An arginine on a helix of KhpA, an RNA-binding protein from the Terrabacteria group, marks a site where exposed hydrophobic side chains lie beside strands bearing both kinds of charge. The binder facing it is an antibody Fv.

Target sequence: MEQLISYIVKSLVDNPEKVEITTENESEKVVIVRVVVDPSDLGKVIGKGGKIANSIRTIIKSASAKSGRRFIVKISE

Starting design: VH: QVQLVQSGGGLVKPGGSLRLSCAASGFTFGLYDMSWIRQAPGKGLEWVSDIEASGGNPEYADFVKGRLTISRDNVKNSMYLHMNSLRVEDTAVYYCARGPQRFAVWGQGTLVTVSA VL: EIVMTQSPGTLSLSPGETATLSCRASQMGNSNLRAWYQQRRGQAPRLLIYGASRRATDTPDRFRGSGSGTDFILTISRLEPEDFAVYYCQYNYRLRWTFGQGTKLEIK

This is the structural model for those sequences.
């Protein structure tokens, strides 16, 4: 899942080398994925009204449906 | 200049309600998660609530127990804390802060006093 | 659930000295979410250190964050008069933000 999020985010930004991704378990079934991007790229990942970030979260929810785990994606600079 | 300006505090009796406001300027507000943090007189900092940039997925500290509600209006570049069923122990200075991951920008604080 | 314990509660030093402030978390968590804040009397807190050891904008290089596991250390070298304030550590564990109870750094 981390690799999928990394691929998507790096394709959206101008500074893919500055993308940092970490994961941690909130529980046995819930994973927190934290994405850090360059300040100049934050708007490209969040999008107007959060639309791009919500699309990313929808993709992750669909891709993780069979795992029985929920992924919470937090995006920041 | 990056700024958070707060308003809406005051004195209220137990069981009462208030709405705190936090107005942002100098940055693109809709790109950032926002938080409320409080500090009782003479005490330390206590996290209250988070809200995501889009206005979704609010989180609350356990002591809130449904009494406080965070919201935001990205057209007005503002965040709110709707406070209900207030108790004396809710007396504190309430700060808004820009997240996530760390609180890089803070408002000036708004005093809420709950007293009979 | 998670408890953050700062020590000492109060530290009395003179300008020019070095302060060492510690913070201990009761649970292992994400070290990238560790942060230190300064609060001067009558002011809002301000971010000093984040991401374990990264200095925030405008944080002097005499402020250094370190530590491993559950132990966080803030070292302030060559204390200036404006450094005498209250310091808070911050931690995030499972979407919960927790602050230490604070360390007051006061002039001797």
């Amino acid at each position: 899942m981390e690799q999928l999020i990394s691929y998507i985010v790096k394709s959206l930004v101008d500074n893919p080398e500055k993308v940092e991704i970490t994961t941690e378990n909130e529980s046995e079934k819930v994973v927190i994925v934290r994405v850090v991007v360059d300040p100049s790229d934050l708007g490209k990942v969040i999008g107007k009204g959060g639309k791009i970030a919500n699309s990313i979260r929808t993709i992750i929810k669909s891709a993780s449906a069979k795992s029985g785990r929920r992924f919470i994606v937090k995006i920041s600079e | 200049q990056v700024q958070l300006v707060q308003s809406g505090g005051g004195l209220v009796k137990p069981g009462g309600s208030l709405r705190l406001s936090c107005a942002a300027s100098g940055f693109t507000f809709g790109l950032y998660d926002m938080s409320w943090i409080r500090q009782a007189p003479g005490k330390g900092l206590e996290w209250v609530s988070d809200i995501e940039a889009s206005g979704g997925n609010p989180e609350y500290a356990d002591f809130v127990k449904g009494r406080l509600t965070i919201s935001r209006d990205n057209v007005k570049n503002s965040m709110y804390l709707h406070m209900n069923s207030l108790r004396v122990e809710d007396t504190a200075v309430y700060y808004c802060a820009r997240g996530p991951q760390r609180f890089a920008v803070w408002g000036q604080g708004t005093l809420v006093t709950v007293s009979a | 659930e998670i408890v953050m314990t700062q020590s000492p509660g109060t530290l009395s030093l003179s300008p020019g000295e070095t302060a060492t402030l510690s913070c201990r978390a009761s649970q292992m968590g994400n070290s990238n979410l560790r942060a230190w804040y300064q609060q001067r009397r009558g002011q809002a807190p301000r971010l000093l250190i984040y991401g374990a050891s990264r200095r925030a904008t405008d944080t002097p290089d005499r402020f250094r964050g370190s530590g491993s596991g559950t132990d966080f250390i803030l070292t302030i070298s060559r204390l200036e008069p404006e450094d005498f304030a209250v310091y808070y550590c911050q931690y995030n564990y499972r979407l919960r933000w927790t602050f230490g109870q604070g360390t007051k750094l006061e002039i001797k």

All structures and binding effects here are computed rather than measured, and may be mistaken. Binder residues carry VH or VL and are numbered sequentially along each chain; residues without a prefix, such as that arginine, R57, are the target's. Each mutant is made from, and compared with, the best design so far, the incumbent.

## Mutant 1

Q: In CDR-H1, VH G30 grazes I46, while VH L31 rests against the helical residues L42, G43 and I46. Is the VH G30A/L31T mutant a stronger binder?

A: No, it is predicted to be far weaker, and no reliable bound structure emerges. The shorter, more polar threonine may cover this hydrophobic patch poorly, though losing glycine's flexibility could also matter.

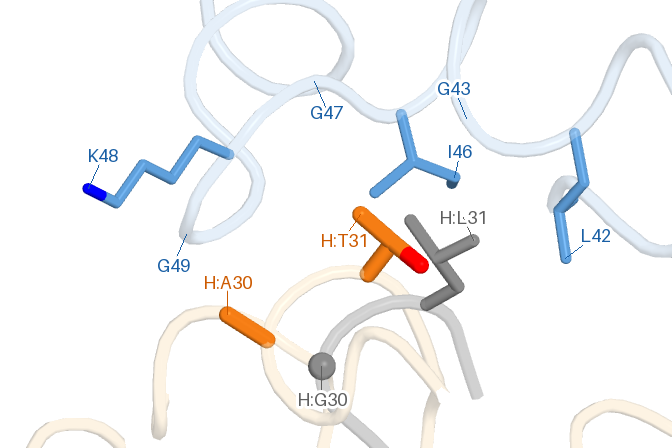
VH G30A/L31T near L42, G43 and I46, with old side chains gray, new ones orange and target residues blue. The close-ups each come from a single predicted structure, whose polar contacts are dashed; the description keeps to bonds found in a majority of the models.

## Mutant 2

Q: VL N30 lightly touches T22, E24 and R34, and VL N92 hydrogen-bonds to R34. Does VL N30W/N92W reduce binding to the target?

A: Yes, predicted binding falls. VL W30 lies against T22, T23 and E24, and VL W92 against I32 and R34. The added bulk apparently fails to repay the loss of the hydrogen bond and of a salt bridge between VH R98 and E77.

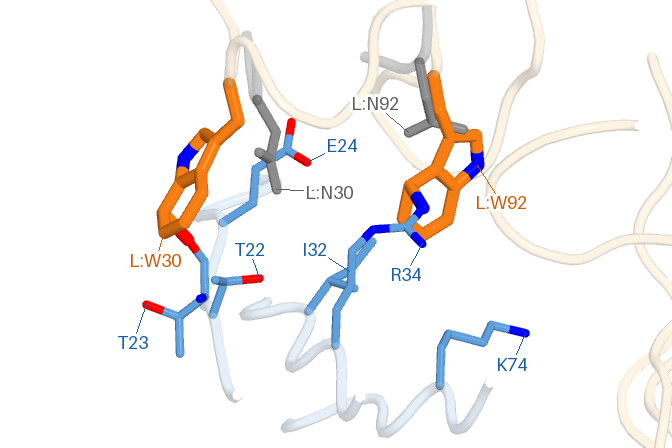
VL N30W/N92W with target T22, E24, I32 and R34.

## Mutant 3

Q: VH E52 forms salt bridges with R57 and K74. VL N30 and VL N32 skim the strand around T22, and VL L33 leans on R34. Would VH E52W with VL N30Y/N32T/L33D be worth keeping?

A: No, modelled binding declines sharply, leaving no trustworthy complex. Removing an acid from between basic target residues is a plausible cause, but the mutations cannot be judged separately.

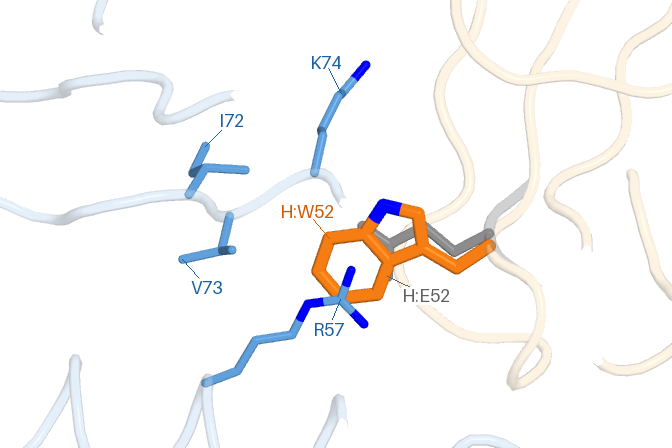
VH E52W with target R57, I72, V73 and K74.

## Mutant 4

Q: VH E52 pairs with R57 and K74. In CDR-L3, VL N92 bonds to R34, VL R94 to the E26 backbone, and VL L95 contacts I32 and K74. Is VH E52N with VL N92G/R94G/L95K a downgrade?

A: Yes, a predicted downgrade. VL G94 gains backbone hydrogen bonds to E24 and R34, but VH N52 loses the salt bridges, VL G92 has no lasting contact, and VL K95 approaches the like-charged R70. Poorer charge matching probably contributes.

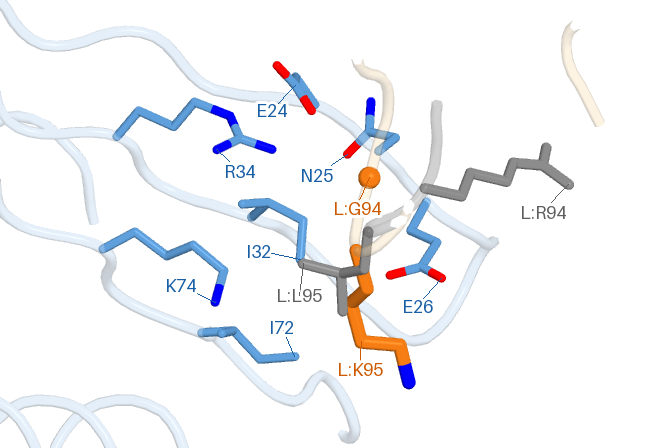
VL R94G/L95K with target E24, E26, I32 and R34.

## Mutant 5

Q: VH R98 forms a salt bridge with E77, and VL L95 sits against I32 and K74. Does VH R98S with VL L95F improve recognition of the target?

A: No, computed recognition worsens greatly. With no dependable structure to inspect, the lost charge pair and the bulkier ring both remain suspects.

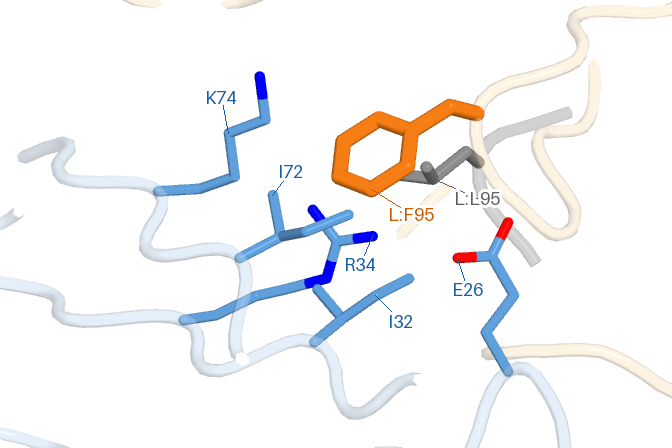
VL L95F with target E26, I32, I72 and K74.

## Mutant 6

Q: VL R94 lies along E26 and hydrogen-bonds to its backbone. Is this binder improved by VL R94G?

A: It appears so in the prediction, and this mutant becomes the incumbent. The glycine backbone hydrogen-bonds to E24 and R34, and VL L95 now reaches I72, although VH R98 loses its bridge to E77. Shedding the long side chain probably lets the loop settle against the strands.

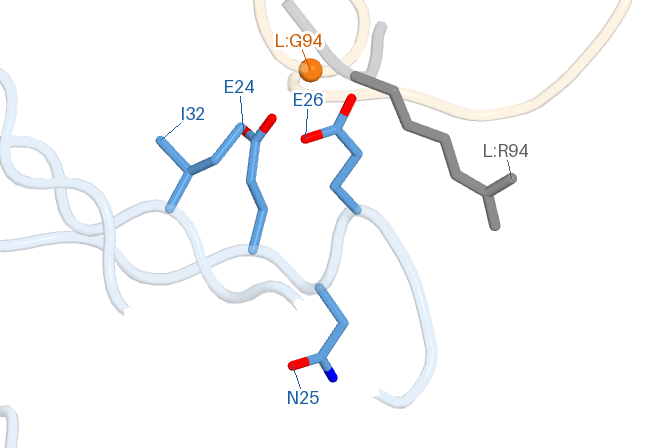
VL R94G with target E24, N25, E26 and I32.

## Mutant 7

Q: VH P100 rests on S76 and VL L95 on I32 and I72, while VH R98 only brushes E77, and VL Y93 skims E24 and E26. Does VH R98Y/P100G with VL Y93W/L95S make a stronger binder?

A: No, it is predicted to bind about as well, and the incumbent stays. Neither new aromatic engages firmly, and VH G100 scarcely reaches S76. New hydrogen bonds, including VL S95 to E26 and VH S54 to N54, may offset the lost packing.

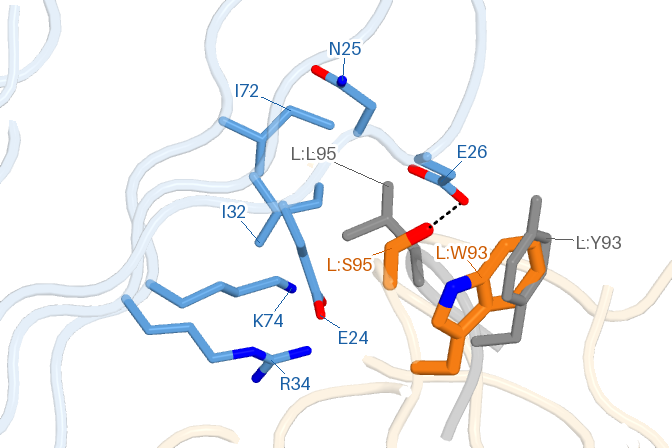
VL Y93W/L95S with target E24, E26, I32 and I72.

## Mutant 8

Q: VL L33, in CDR-L1, presses against R34. Does VL L33K reduce binding?

A: Yes, it reduces predicted binding. The lysine keeps that contact and gains a salt bridge with E24, but puts its positive charge beside R34. Repulsion, along with the cost of partly burying a charge, likely outweighs the new pairing.

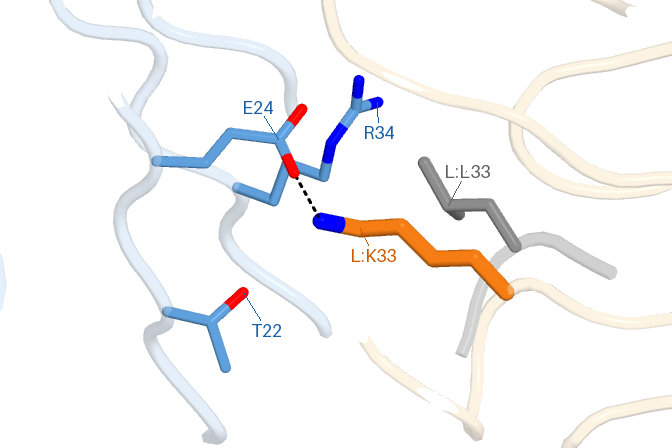
VL L33K with target T22, E24 and R34.

## Mutant 9

Q: VH L31 covers L42, G43 and I46. In CDR-H2, VH E52 bridges R57 and K74, VH S54 meets G50, and VH N57 has no stable contact. Would VH L31Y/E52D/S54L/N57Y be worth keeping?

A: Yes, modelled binding improves, and all four mutations enter the incumbent. VH Y31 covers the same patch, VH L54 reaches G50, A53 and R57, and VH Y57 lies on R57 and I72. VH D52 keeps the R57 bridge while VH D33 takes over K74. Broader packing with both charges still paired may explain the joint gain.

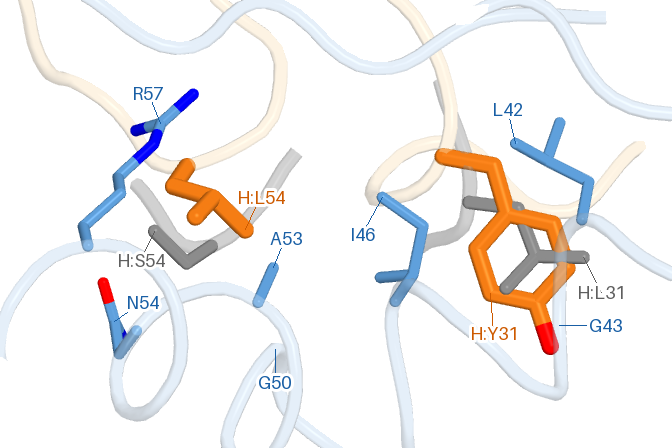
VH L31Y/S54L with target L42, I46, G50, A53 and R57.

## Mutant 10

Q: VH D52 makes a salt bridge with R57. Should VH D52Y be considered a downgrade from the incumbent?

A: Yes, a large predicted downgrade. The tyrosine contacts I72 and K74, but the bridge disappears and VH Y57 loses its hold on R57 and I72. This position seems to need an acid, and a ring here may also displace its neighbour.

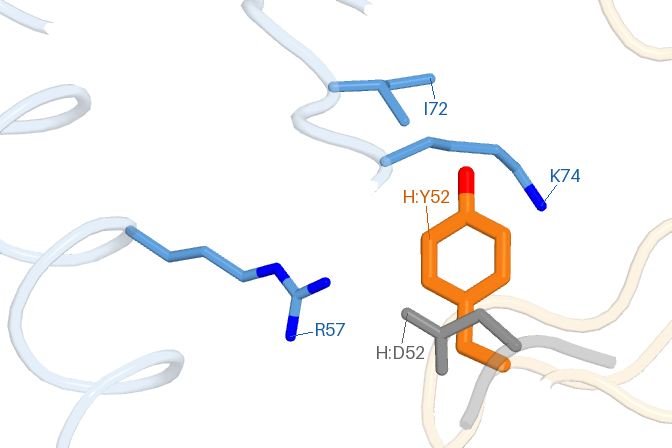
VH D52Y with target R57, I72 and K74.

## Mutant 11

Q: VH Y57 lies across target R57 and I72. Does VH Y57N, a return to the starting residue, improve recognition?

A: No, predicted recognition worsens. Asparagine hydrogen-bonds to R70, but the ring's packing goes, as do the VH D52 bridge to R57 and the VH L54 contact with A53. The tyrosine therefore seems to steady the surrounding loop on the target.

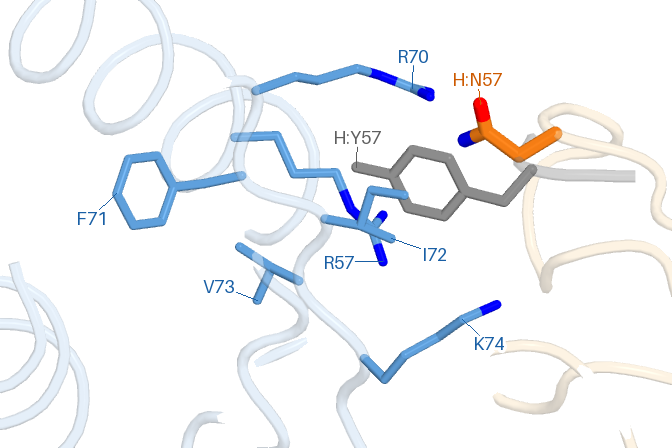
VH Y57N with target R57, R70 and I72.

## Mutant 12

Q: VH Y32 contacts L42 and E77, hydrogen-bonding to the latter, and the VL G94 backbone bonds to E24 and R34. Is the binder improved by VH Y32L with VL G94N?

A: It appears not; computed binding is far worse, with no credible placement on the target. Leucine cannot supply tyrosine's hydrogen bond, and asparagine may hinder the loop's close approach. Either could be responsible.

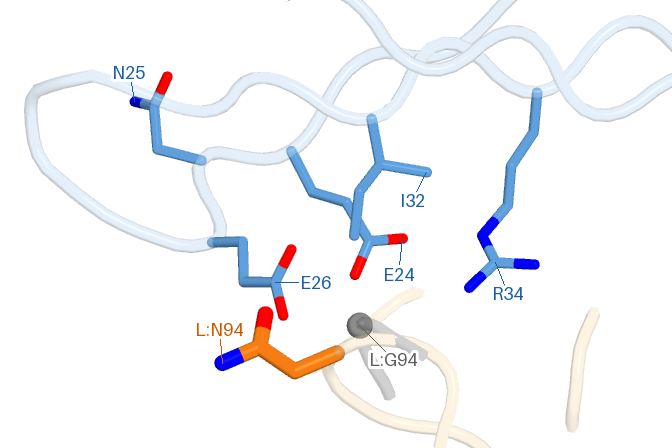
VL G94N with target E24, E26 and R34.

## Mutant 13

Q: In CDR-H3, VH P100 sits on S76 and VH R102 just reaches E77. Is the VH P100D/R102K mutant a stronger binder?

A: No, it is expected to be weaker. VH D100 only grazes R34 and K74, VH K102 remains marginal, and VH Q101 loses its hydrogen bond to the E77 backbone. Proline's packing may have been given up without a firm charge pair in return.

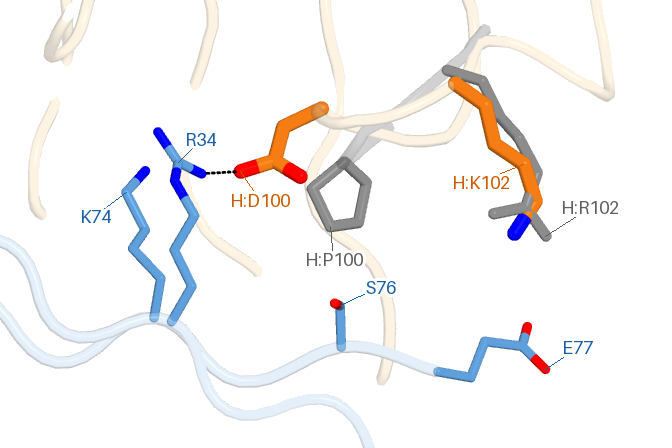
VH P100D/R102K with target R34, K74, S76 and E77.

## Mutant 14

Q: VH Y31 spans L42, G43 and I46, while VL N92 now only brushes R34. Does VH Y31A with VL N92Q reduce binding?

A: Yes, predicted binding drops steeply. VH A31 touches only L42, and VL Q92 stays at the fringe of R34. Uncovering the helical patch is the likelier cause, in keeping with mutant 1, though neither mutant isolates it.

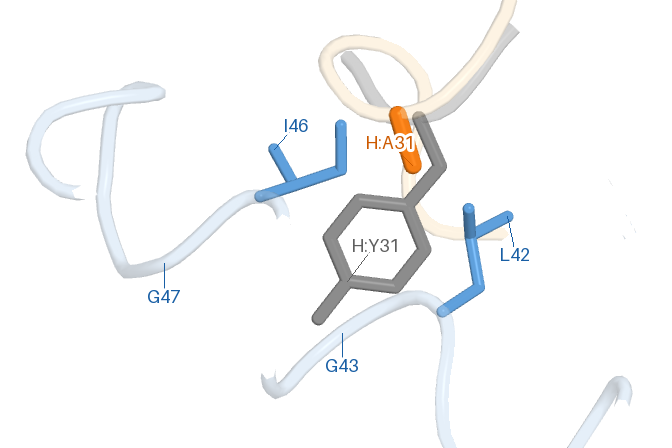
VH Y31A with target L42, G43, I46 and G47.

## Mutant 15

Q: VH D33 forms a salt bridge with K74, and VH Y57 rests on R57 and I72. Would VH D33P/Y57F be worth adopting?

A: No, modelled binding declines. Phenylalanine preserves the packing, but proline gives up the bridge, and the VH Y32 hydrogen bond to E77 and the VH P100 contact with S76 vanish. New bridges from VH E59 to K74 and VH R98 to E77 apparently do not compensate. Proline may be distorting CDR-H1.

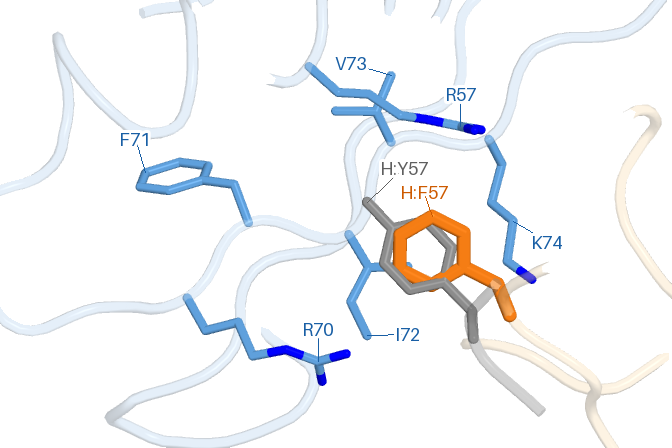
VH Y57F with target R57, I72 and K74.

## Mutant 16

Q: VL L95 nestles against I32 and I72 on the target's strands. Should VL L95F count as a downgrade?

A: Yes, the prediction is a downgrade. Phenylalanine retains those partners, adds E26 and V30, and makes a backbone hydrogen bond to E26. The contacts do not explain the decline.

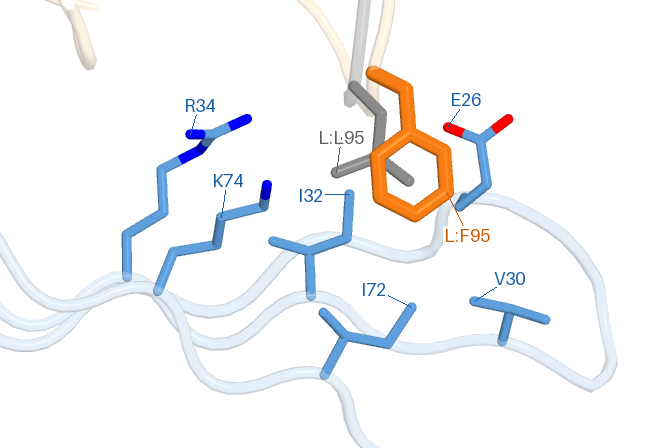
VL L95F with target E26, V30, I32 and I72.

## Mutant 17

Q: VH P58 has no persistent contact with the target, and VL N92 lightly touches R34. Does VH P58I with VL N92V confer improved recognition?

A: Yes, predicted recognition improves, and both mutations join the incumbent. VH I58 still makes no lasting contact and VL V92 only skims R34, so the interface offers no clear explanation. An effect on loop shape is possible.

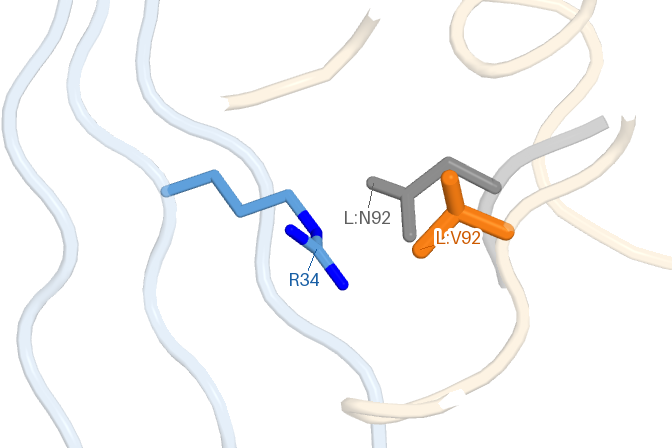
VL N92V with target R34.

## Mutant 18

Q: VH Y32 engages L42 and E77, VH D50 grazes K74, and VH D52 pairs with R57. VH Y57 now covers R57, I72 and K74 and hydrogen-bonds to the V73 backbone. Is the binder improved by VH Y32G/D50Y/D52Q/Y57M?

A: It appears not; computed binding worsens greatly, and the bound arrangement is uncertain. Removing aromatic anchors and a salt bridge together probably strips away too much of the interface.

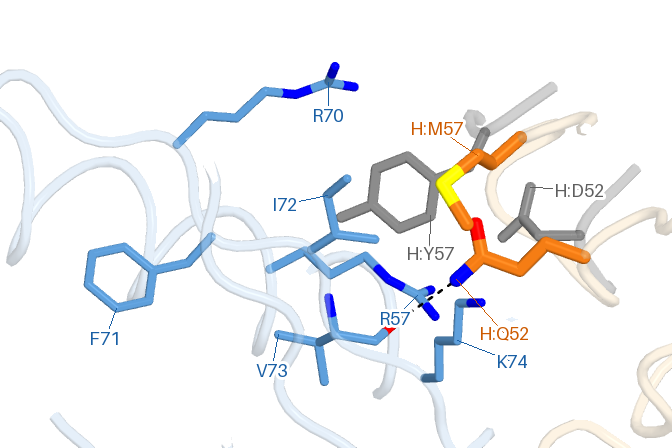
VH D52Q/Y57M with target R57, I72, V73 and K74.

## The resulting design

The best design is mutant 17, which carries VH L31Y/E52D/S54L/N57Y/P58I and VL N92V/R94G. It is predicted to bind far better than the start, with a confidently modelled interface.

Final design: VH: QVQLVQSGGGLVKPGGSLRLSCAASGFTFGYYDMSWIRQAPGKGLEWVSDIDALGGYIEYADFVKGRLTISRDNVKNSMYLHMNSLRVEDTAVYYCARGPQRFAVWGQGTLVTVSA VL: EIVMTQSPGTLSLSPGETATLSCRASQMGNSNLRAWYQQRRGQAPRLLIYGASRRATDTPDRFRGSGSGTDFILTISRLEPEDFAVYYCQYVYGLRWTFGQGTKLEIK

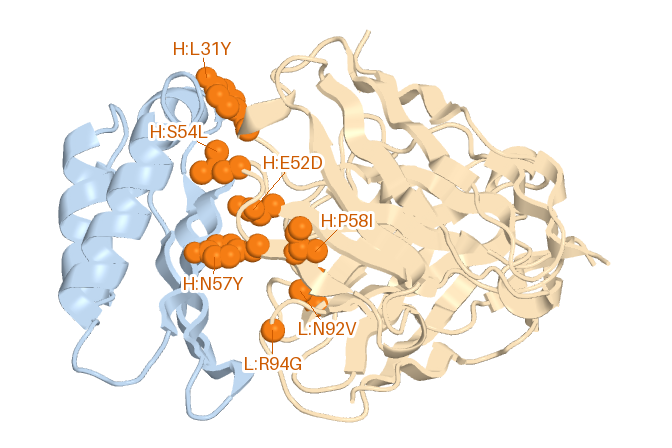
The final complex, with the target pale blue, the binder pale orange and side chains that differ from the start as orange spheres.

## What the target wants

On the helical side, the predictions favor a large hydrophobic or aromatic side chain at VH 31 over L42, G43 and I46, and tyrosine at VH 32 against L42 and E77. They favor acids at VH 52 and VH 33 for R57 and K74, with an aromatic ring at VH 57 across R57 and I72. Leucine at VH 54 adds helix packing, though its benefit, like those of VH I58 and VL V92, is seen only in combination.

Along the strands, they favor glycine at VL 94, whose backbone reaches E24 and R34, leucine at VL 95 on I32 and I72, and an uncharged side chain such as leucine at VL 33. VH P100 supplies packing on S76.

They argue against small residues at VH 31, removing the acid at VH 52, phenylalanine at VL 95, and positive charge beside R34 or R70. Extra bulk and extra contacts alone do not ensure better predicted binding.